# Changes to a nanobody against a copper amine oxidase-like domain protein

The target was the copper amine oxidase-like N-terminal domain-containing protein from Caldisericota.

Target sequence: MLVNDKFIDTDAAPVIINSRTLVPIRFISEALGANVQWFDKDKKVLIRLKNTEVSLFIENPKAYVDGKEVTIDPQNSKVVPIIIGGRTFVPIRFISEAFGANVQWDPFLRQVTITLEG

Starting nanobody, numbered sequentially along the chain: EVKLVESGGGLVQPGGSLRLSCAASGSISNFIAMGWYRQTPGKQRDLVADILNSGSPYYGDSVKGRFTISRDNTKNTVYLQMNSLKPEDTAVYYCYGFTSDGRKYWGQGTQVTVSS

Structure prediction before any mutation:
């Protein structure tokens, strides 16, 4: 998996759910250098990078970017953060757009490339 | 209809080994994740291990290093090799599967008992 044009050796395997790519939250902290916090009571993922804060809620199509409610995928309301086994997965395109990252998906290599300079 | 069928449970002495299998039957083609939870009476189900269709495994802390999960995507079958078993591993082990449309499926459970 590539971040800023270099491979990151991680167990973060992307998955495709409801026609969208999701990644484990560990990938977000490693790939973007973001601070990621989990709040079990609220089933909430809080992601902070530079001056931007994103809140996501498991199985909820709504999120908050700097306190403002947004829809994660306006074209597909089934795209939500999810827990699968021991991993929490978040929609990578939404996260990358919220933090101003460039996301490239290669379906043949099953590889996600994220570049913070876009 | 999708059914998950576990096998391989039983009674074993501490330090012993067991191998669990779980096969999917029915018309659903592929799970993006398959794995195992376990439950003791009066407690919530705990994740033991899961594995994605990419082959990426995840293990609960209490079993890491002792259990190995693997998967045969062509048979929609997941396996759990349990080594160095301890009495605290005694539980009903439930297979689970997660499909690409967001649905979860559960097996009937198989009893594992670790006792001298």

Every structure and binding outcome here came from computation rather than experiment.

Variant 1. We began with F98Y/D101I/G102L in the binder's CDR3. F98 lay against target I17, I82 and I84, while D101 and G102 just brushed target N18 and I17, respectively. With these changes, the predicted association seemed to deteriorate, so the starting design remained the baseline. L102 reached target I17 and I82, but Y98 kept only I84, and binder S100 lost its backbone hydrogen bond with target N18. The new side chains may have shifted the loop.

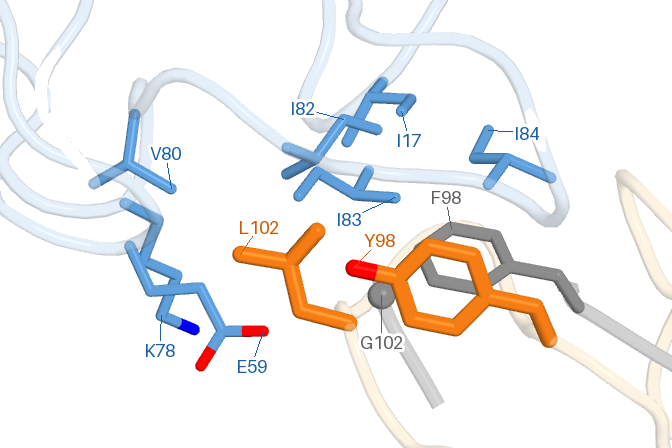
F98Y/G102L near target I17, I82 and I84, with old side chains in gray, new ones in orange and target residues in blue. These views use one predicted model apiece and draw its polar contacts as dashes; the description keeps to bonds found in a majority of the models.

Variant 2. Next came N53W/S56T in CDR2. N53 had no consistent partner, whereas S56 hydrogen-bonded to target R87 and the backbone of target D11. For this variant, predicted binding deteriorated, and the baseline stood. W53 found no partner either, and T56 only grazed those two target residues. Losing the hydrogen bonds with nothing in exchange was a plausible cause.

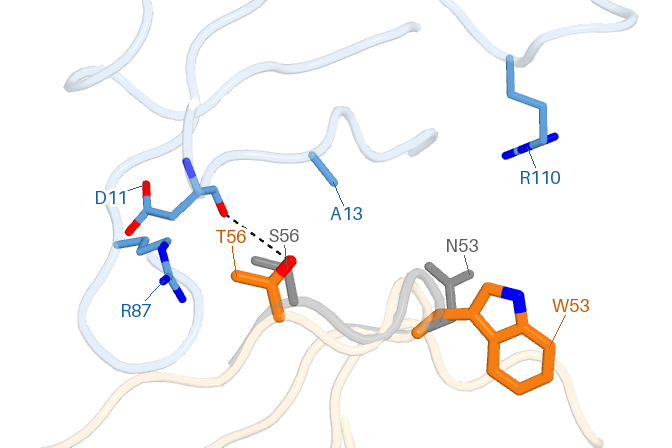
N53W/S56T with target D11, A13, R87 and R110.

Variant 3. D50M/L52Y/S100L altered a salt bridge from D50 to target R87, the packing of L52 against target V15 and R87, and the residue whose backbone paired with target N18. Following these changes, the binder was expected to bind far less tightly, and none was kept. It could no longer be placed reliably on the target. Methionine cannot form the salt bridge, and tyrosine may have crowded its neighbors.

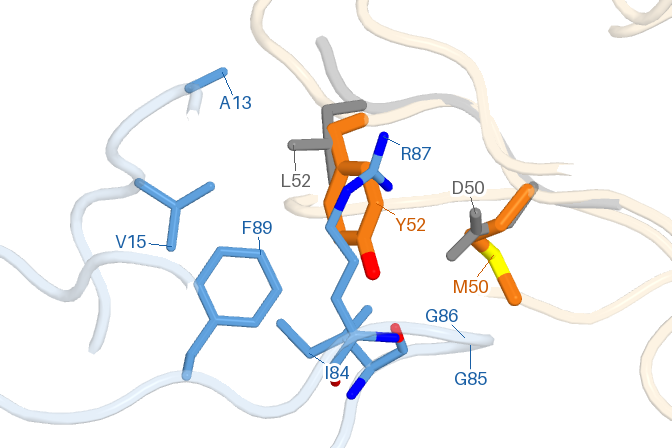
D50M/L52Y laid onto the baseline pose, near target V15, R87 and F89.

Variant 4. D50F/L52F/F98H replaced the same two partners of target R87, along with the ring lying on the target's isoleucines. Swapping these in left a much weaker predicted binder, and the baseline held. No dependable binding arrangement emerged. Removing the charge beside an arginine and offering a polar histidine to a greasy patch could both have hurt.

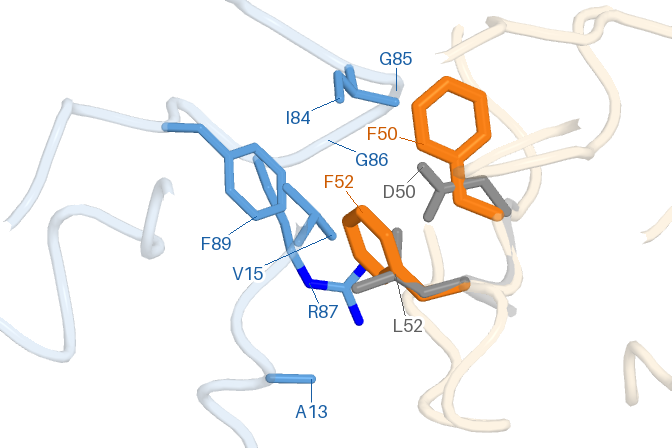
D50F/L52F superimposed on the baseline pose, beside target V15, G85 and R87.

Variant 5. In I32N/Y58T, the outgoing CDR1 isoleucine had touched target I17, and the CDR2 tyrosine had covered target G86 and R87. In this binder, the pair sharply reduced predicted binding and was dropped. The geometry of the complex became uncertain. Asparagine probably suited the nonpolar surface poorly, and threonine may have been too short to replace the ring.

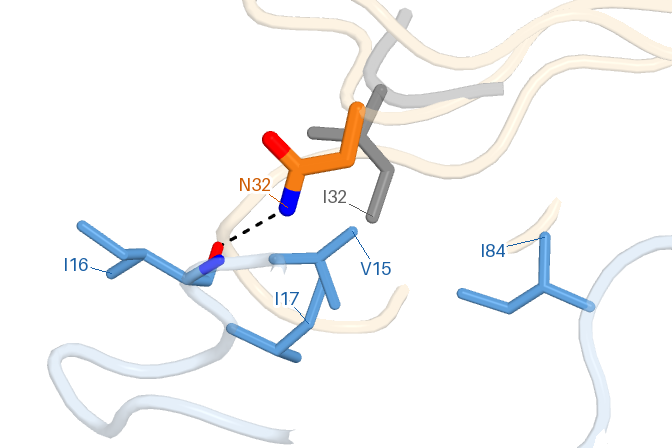
I32N with target V15, I16, I17 and I84.

Variant 6. I32A/K104R shortened the side chain facing target I17 and replaced a CDR3 lysine that had no lasting contact. The predicted affinity improved, and this became the baseline. R104 formed a salt bridge with target E59 and a hydrogen bond to the backbone of target I83. A32 only skimmed target I17, while binder L52 gained contact with target A13. Arginine's long reach and several hydrogen-bond donors offered a likely explanation, although neither change was tested alone.

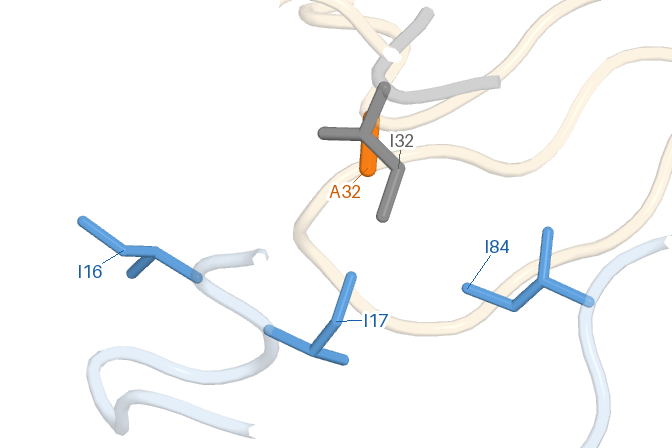
I32A beside target I16, I17 and I84.

Variant 7. D50N/S56H/Y96V changed two polar partners of target R87 and a CDR3 tyrosine at the edge of target I84 and G85. With these changes, the modelled association seemed to deteriorate severely, and the baseline stayed. The binder had no trustworthy placement. Asparagine has roughly the shape of aspartate without its charge, so the salt bridge was a suspect, though the other changes could have contributed.

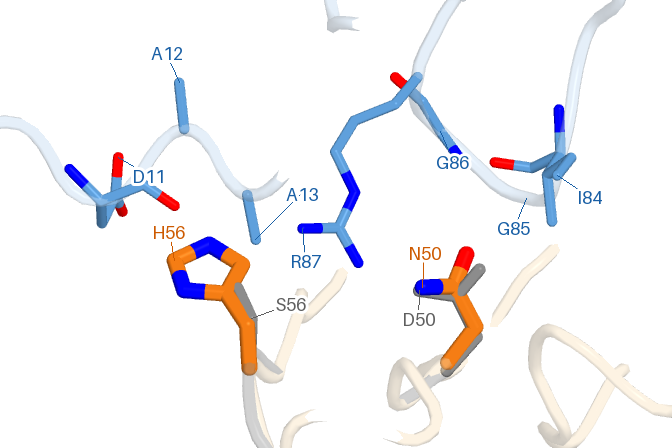
D50N/S56H laid onto the baseline pose, near target D11, G85 and R87.

Variant 8. D50Y/Y96S/S100T involved the aspartate paired with target R87, the tyrosine near target I84 and G85, and the serine bonded through its backbone to target N18. For this variant, computed binding fell steeply, and it was set aside. Its contacts could not be assigned with confidence. A bulky, neutral tyrosine was presumably a poor substitute for the small acid.

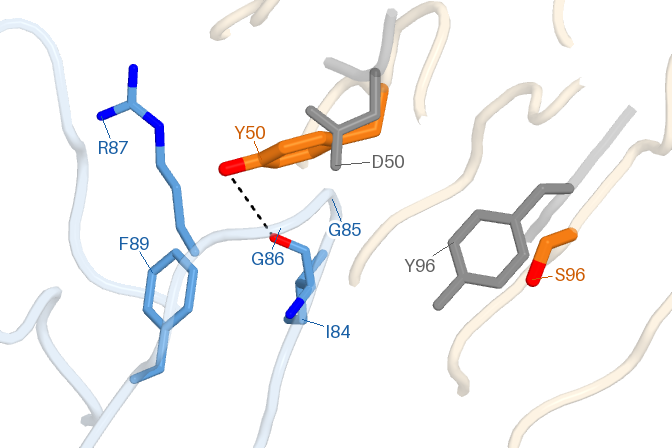
D50Y/Y96S with target I84, G85 and R87.

Variant 9. Then came P57A/T99G/R104F. P57 and T99 lightly touched target R87 and I17, respectively, while R104 held target E59 and I83. Following these changes, the binder was predicted to bind far less tightly, leaving the baseline in place. A57 and G99 kept the light contacts, but F104 merely brushed target I83. Binder D50 gained a hydrogen bond to the backbone of target G85, and binder L52 lost its packing against target A13. The missing arginine interactions probably mattered, and glycine may have loosened CDR3.

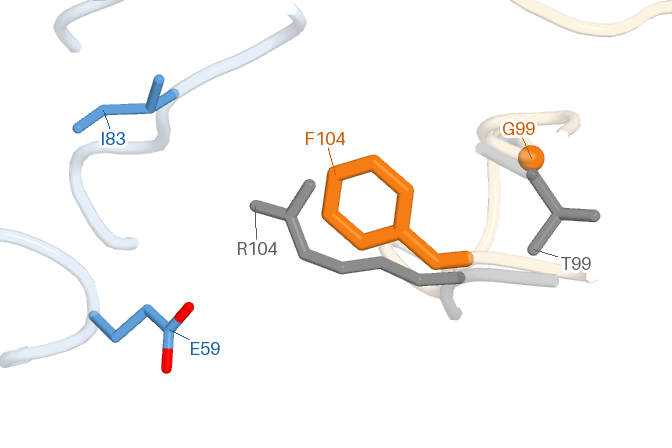
T99G/R104F with target E59 and I83.

Variant 10. D50R/S56L/R104K replaced two residues bonded to target R87 and the arginine that reached target E59 and I83. Swapping these in gave a far weaker binder in the prediction, and they were discarded. No clear docking position remained. R50 would have brought a positive charge toward target R87, likely turning attraction into repulsion.

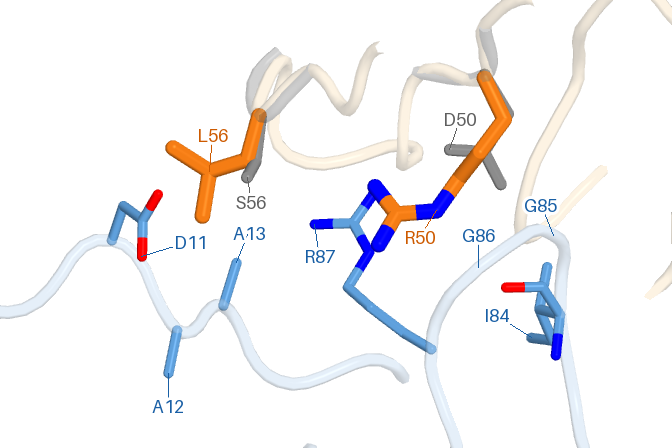
D50R/S56L superimposed on the baseline pose, beside target D11, A13 and R87.

Variant 11. D101E lengthened an acidic CDR3 side chain that only grazed target N18. In this binder, the change did not appreciably alter predicted binding, so the baseline kept D101. E101 made the same faint contact, suggesting that this peripheral site had room for a longer acid.

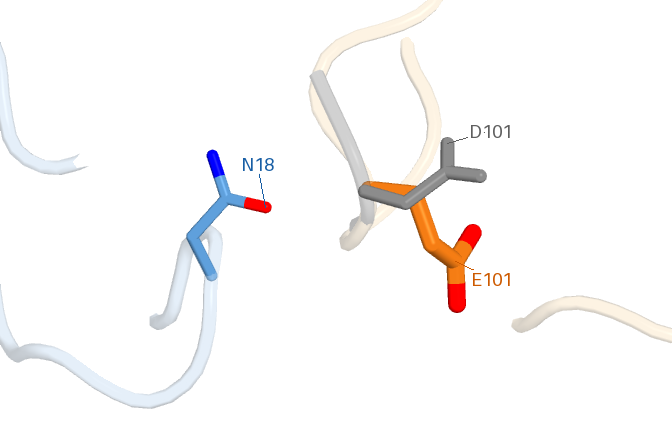
D101E beside target N18.

Variant 12. D101K reversed the charge at that same position on the fringe of target N18. The expected affinity was compromised, and aspartate stayed. K101 touched target N18 just as lightly, so the contacts did not explain the result. A longer-range preference for negative charge here was one possibility.

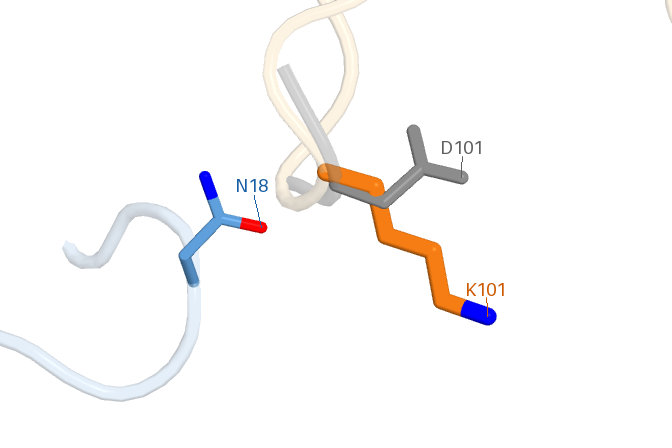
D101K beside target N18.

Variant 13. In S54T/S56G/F98L, the old S54 had skimmed target A13, S56 had hydrogen-bonded to target R87, and F98 had covered target I17, I82 and I84. With these changes, the predicted association seemed to improve, and all three entered the baseline. T54 hydrogen-bonded to the backbone of target P14 and nestled against P14, V15 and I16. Binder N53 and framework Y37 gained hydrogen bonds to the target backbone at I16 and G85, respectively, and binder A32 settled against target I17. L98 kept target I17 and I84, but G56 had no stable contact, and binder L52 and Y58 drew back from target R87 and G86, respectively. Threonine's methyl and hydroxyl, perhaps helped by glycine's flexibility, apparently fitted CDR2 along the target strand well enough to outweigh those losses.

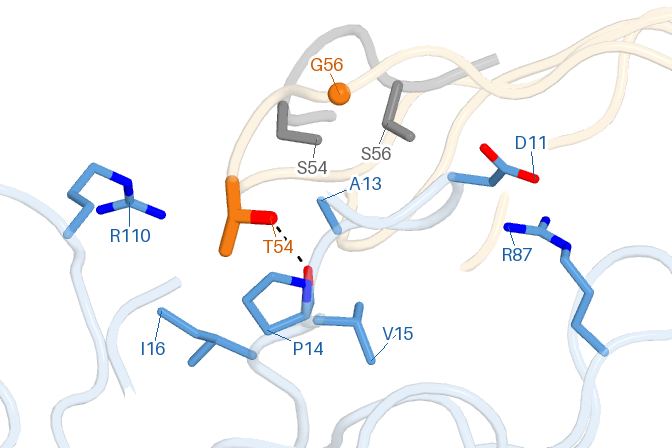
S54T/S56G with target P14, V15, I16 and R87.

Variant 14. A32I/N53R/L98F restored two starting residues and replaced the asparagine bonded to target I16. A32 had contacted target I17, and L98 both I17 and I84. For this variant, modelled binding deteriorated, and the baseline stood. I32 kept target I17, F98 regained target I82, and binder D50, L52 and G56 picked up contacts. However, R53 had no steady partner, binder Y37 and T54 lost their hydrogen bonds to the target backbone, and binder L52 left target A13. Those bonds may have been worth more than the added packing.

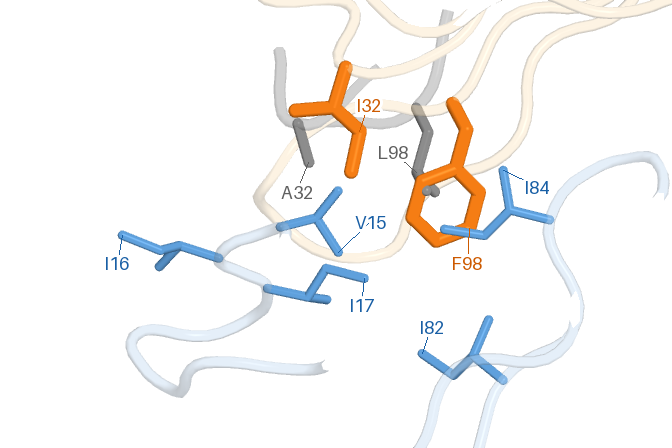
A32I/L98F near target I17, I82 and I84.

Variant 15. P57A replaced a CDR2 proline that made a glancing contact with target D11. Following this change, the binder was expected to bind more tightly, and A57 joined the baseline. Alanine made no consistent target contact, so direct interactions did not account for the gain. Removing proline's backbone constraint may have let the neighboring loop sit more comfortably.

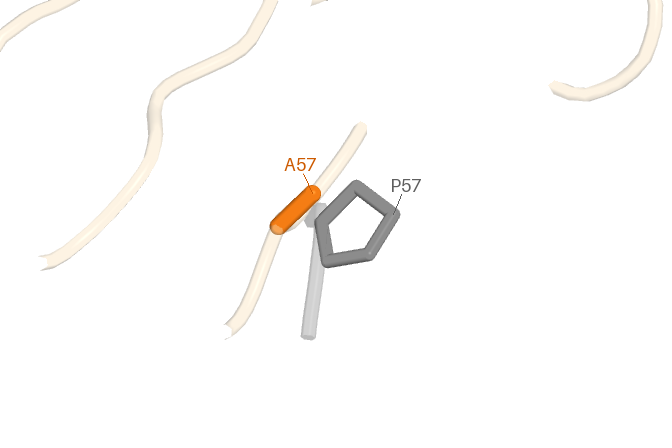
P57A, with no target residue close enough to be drawn.

Variant 16. In A33L/G55A/S100G, the original A33 and G55 had brushed target I84 and R110, respectively, and S100 had paired with the backbone of target N18. Swapping these in left a much weaker predicted binder, and none was retained. L33 pressed against target I84, G100 preserved the backbone bond, and A55 had no lasting contact. Meanwhile, binder A32 and L52 lost their packing against target I17 and F89, respectively, and binder N53 lost its hydrogen bond to target I16. Added bulk may have pushed the surrounding loops out of position.

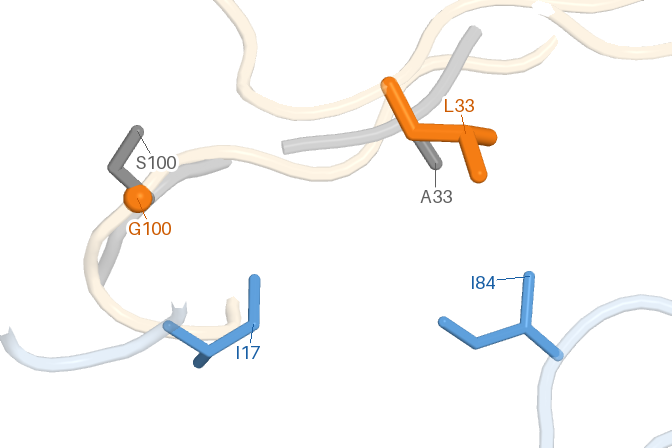
A33L/S100G with target I17 and I84.

Variant 17. D50S/G102D replaced the salt-bridge partner of target R87 and a glycine lying just within reach of target I17. In this binder, the pair greatly reduced predicted binding and was not carried forward. S50 only grazed target G85, while D102 rested on target I17 close to the negatively charged target E59. A lost attraction and a new repulsion probably combined.

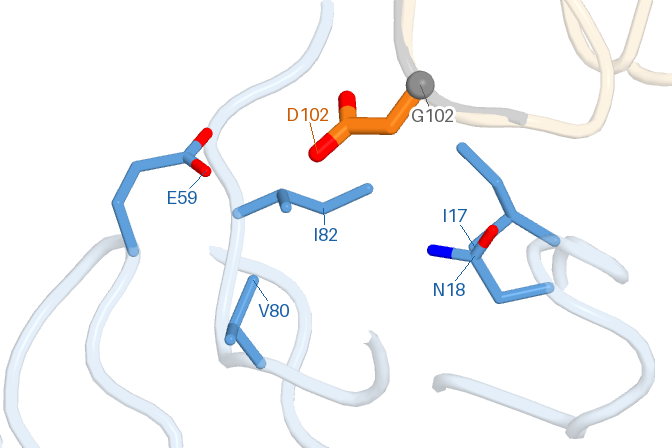
G102D near target I17, E59 and I82.

The best design was variant 15, which carried I32A/S54T/S56G/P57A/F98L/K104R. It was predicted to bind far better than the starting nanobody, with a confidently modelled interface.

Final sequence: EVKLVESGGGLVQPGGSLRLSCAASGSISNFAAMGWYRQTPGKQRDLVADILNTGGAYYGDSVKGRFTISRDNTKNTVYLQMNSLKPEDTAVYYCYGLTSDGRRYWGQGTQVTVSS

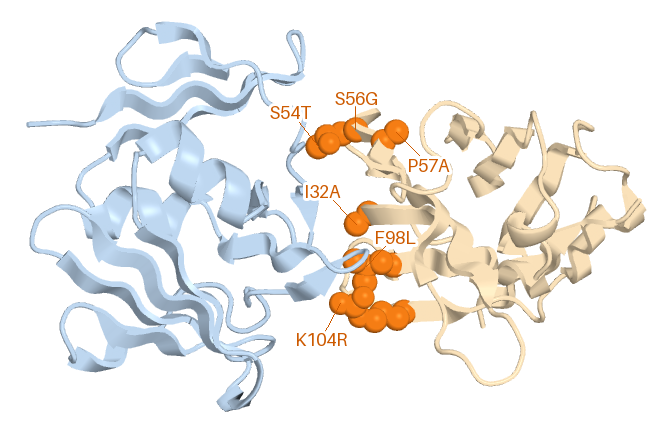
The whole final complex, with the target in pale blue, the binder in pale orange and side chains that differ from the start as orange spheres.

So what did this target want from a binder? The predictions favored aspartate at binder position 50, opposite target R87. Every variant that replaced it fared far worse, although each carried other changes too. They also favored small polar side chains along the target backbone from P14 to I16, supplied by binder N53 and T54. In the final model, T54 additionally touched target W105 and hydrogen-bonded through its backbone to target R110. Nearby, glycine and alanine served at binder positions 56 and 57 without steady contacts of their own.

Over the nonpolar surface, the favored side chains were modest in size: binder L52 against target A13, V15 and F89, binder L98 against target I17 and I84, and binder A32 against target I17. Around them, binder Y37 and L47 met target G85, binder Y58 covered target R87, and the backbone of binder S100 paired with target N18. Arginine was favored at binder position 104, where the hydrogen bond to target I83 persisted in the final model, though the earlier salt bridge did not appear.

The predictions argued against lysine at binder position 101 and, less directly, against an acid at 102 near target E59, extra bulk at 33 and 55, and large replacements for N53. Added packing generally did not pay when hydrogen bonds to the target backbone were lost along the way.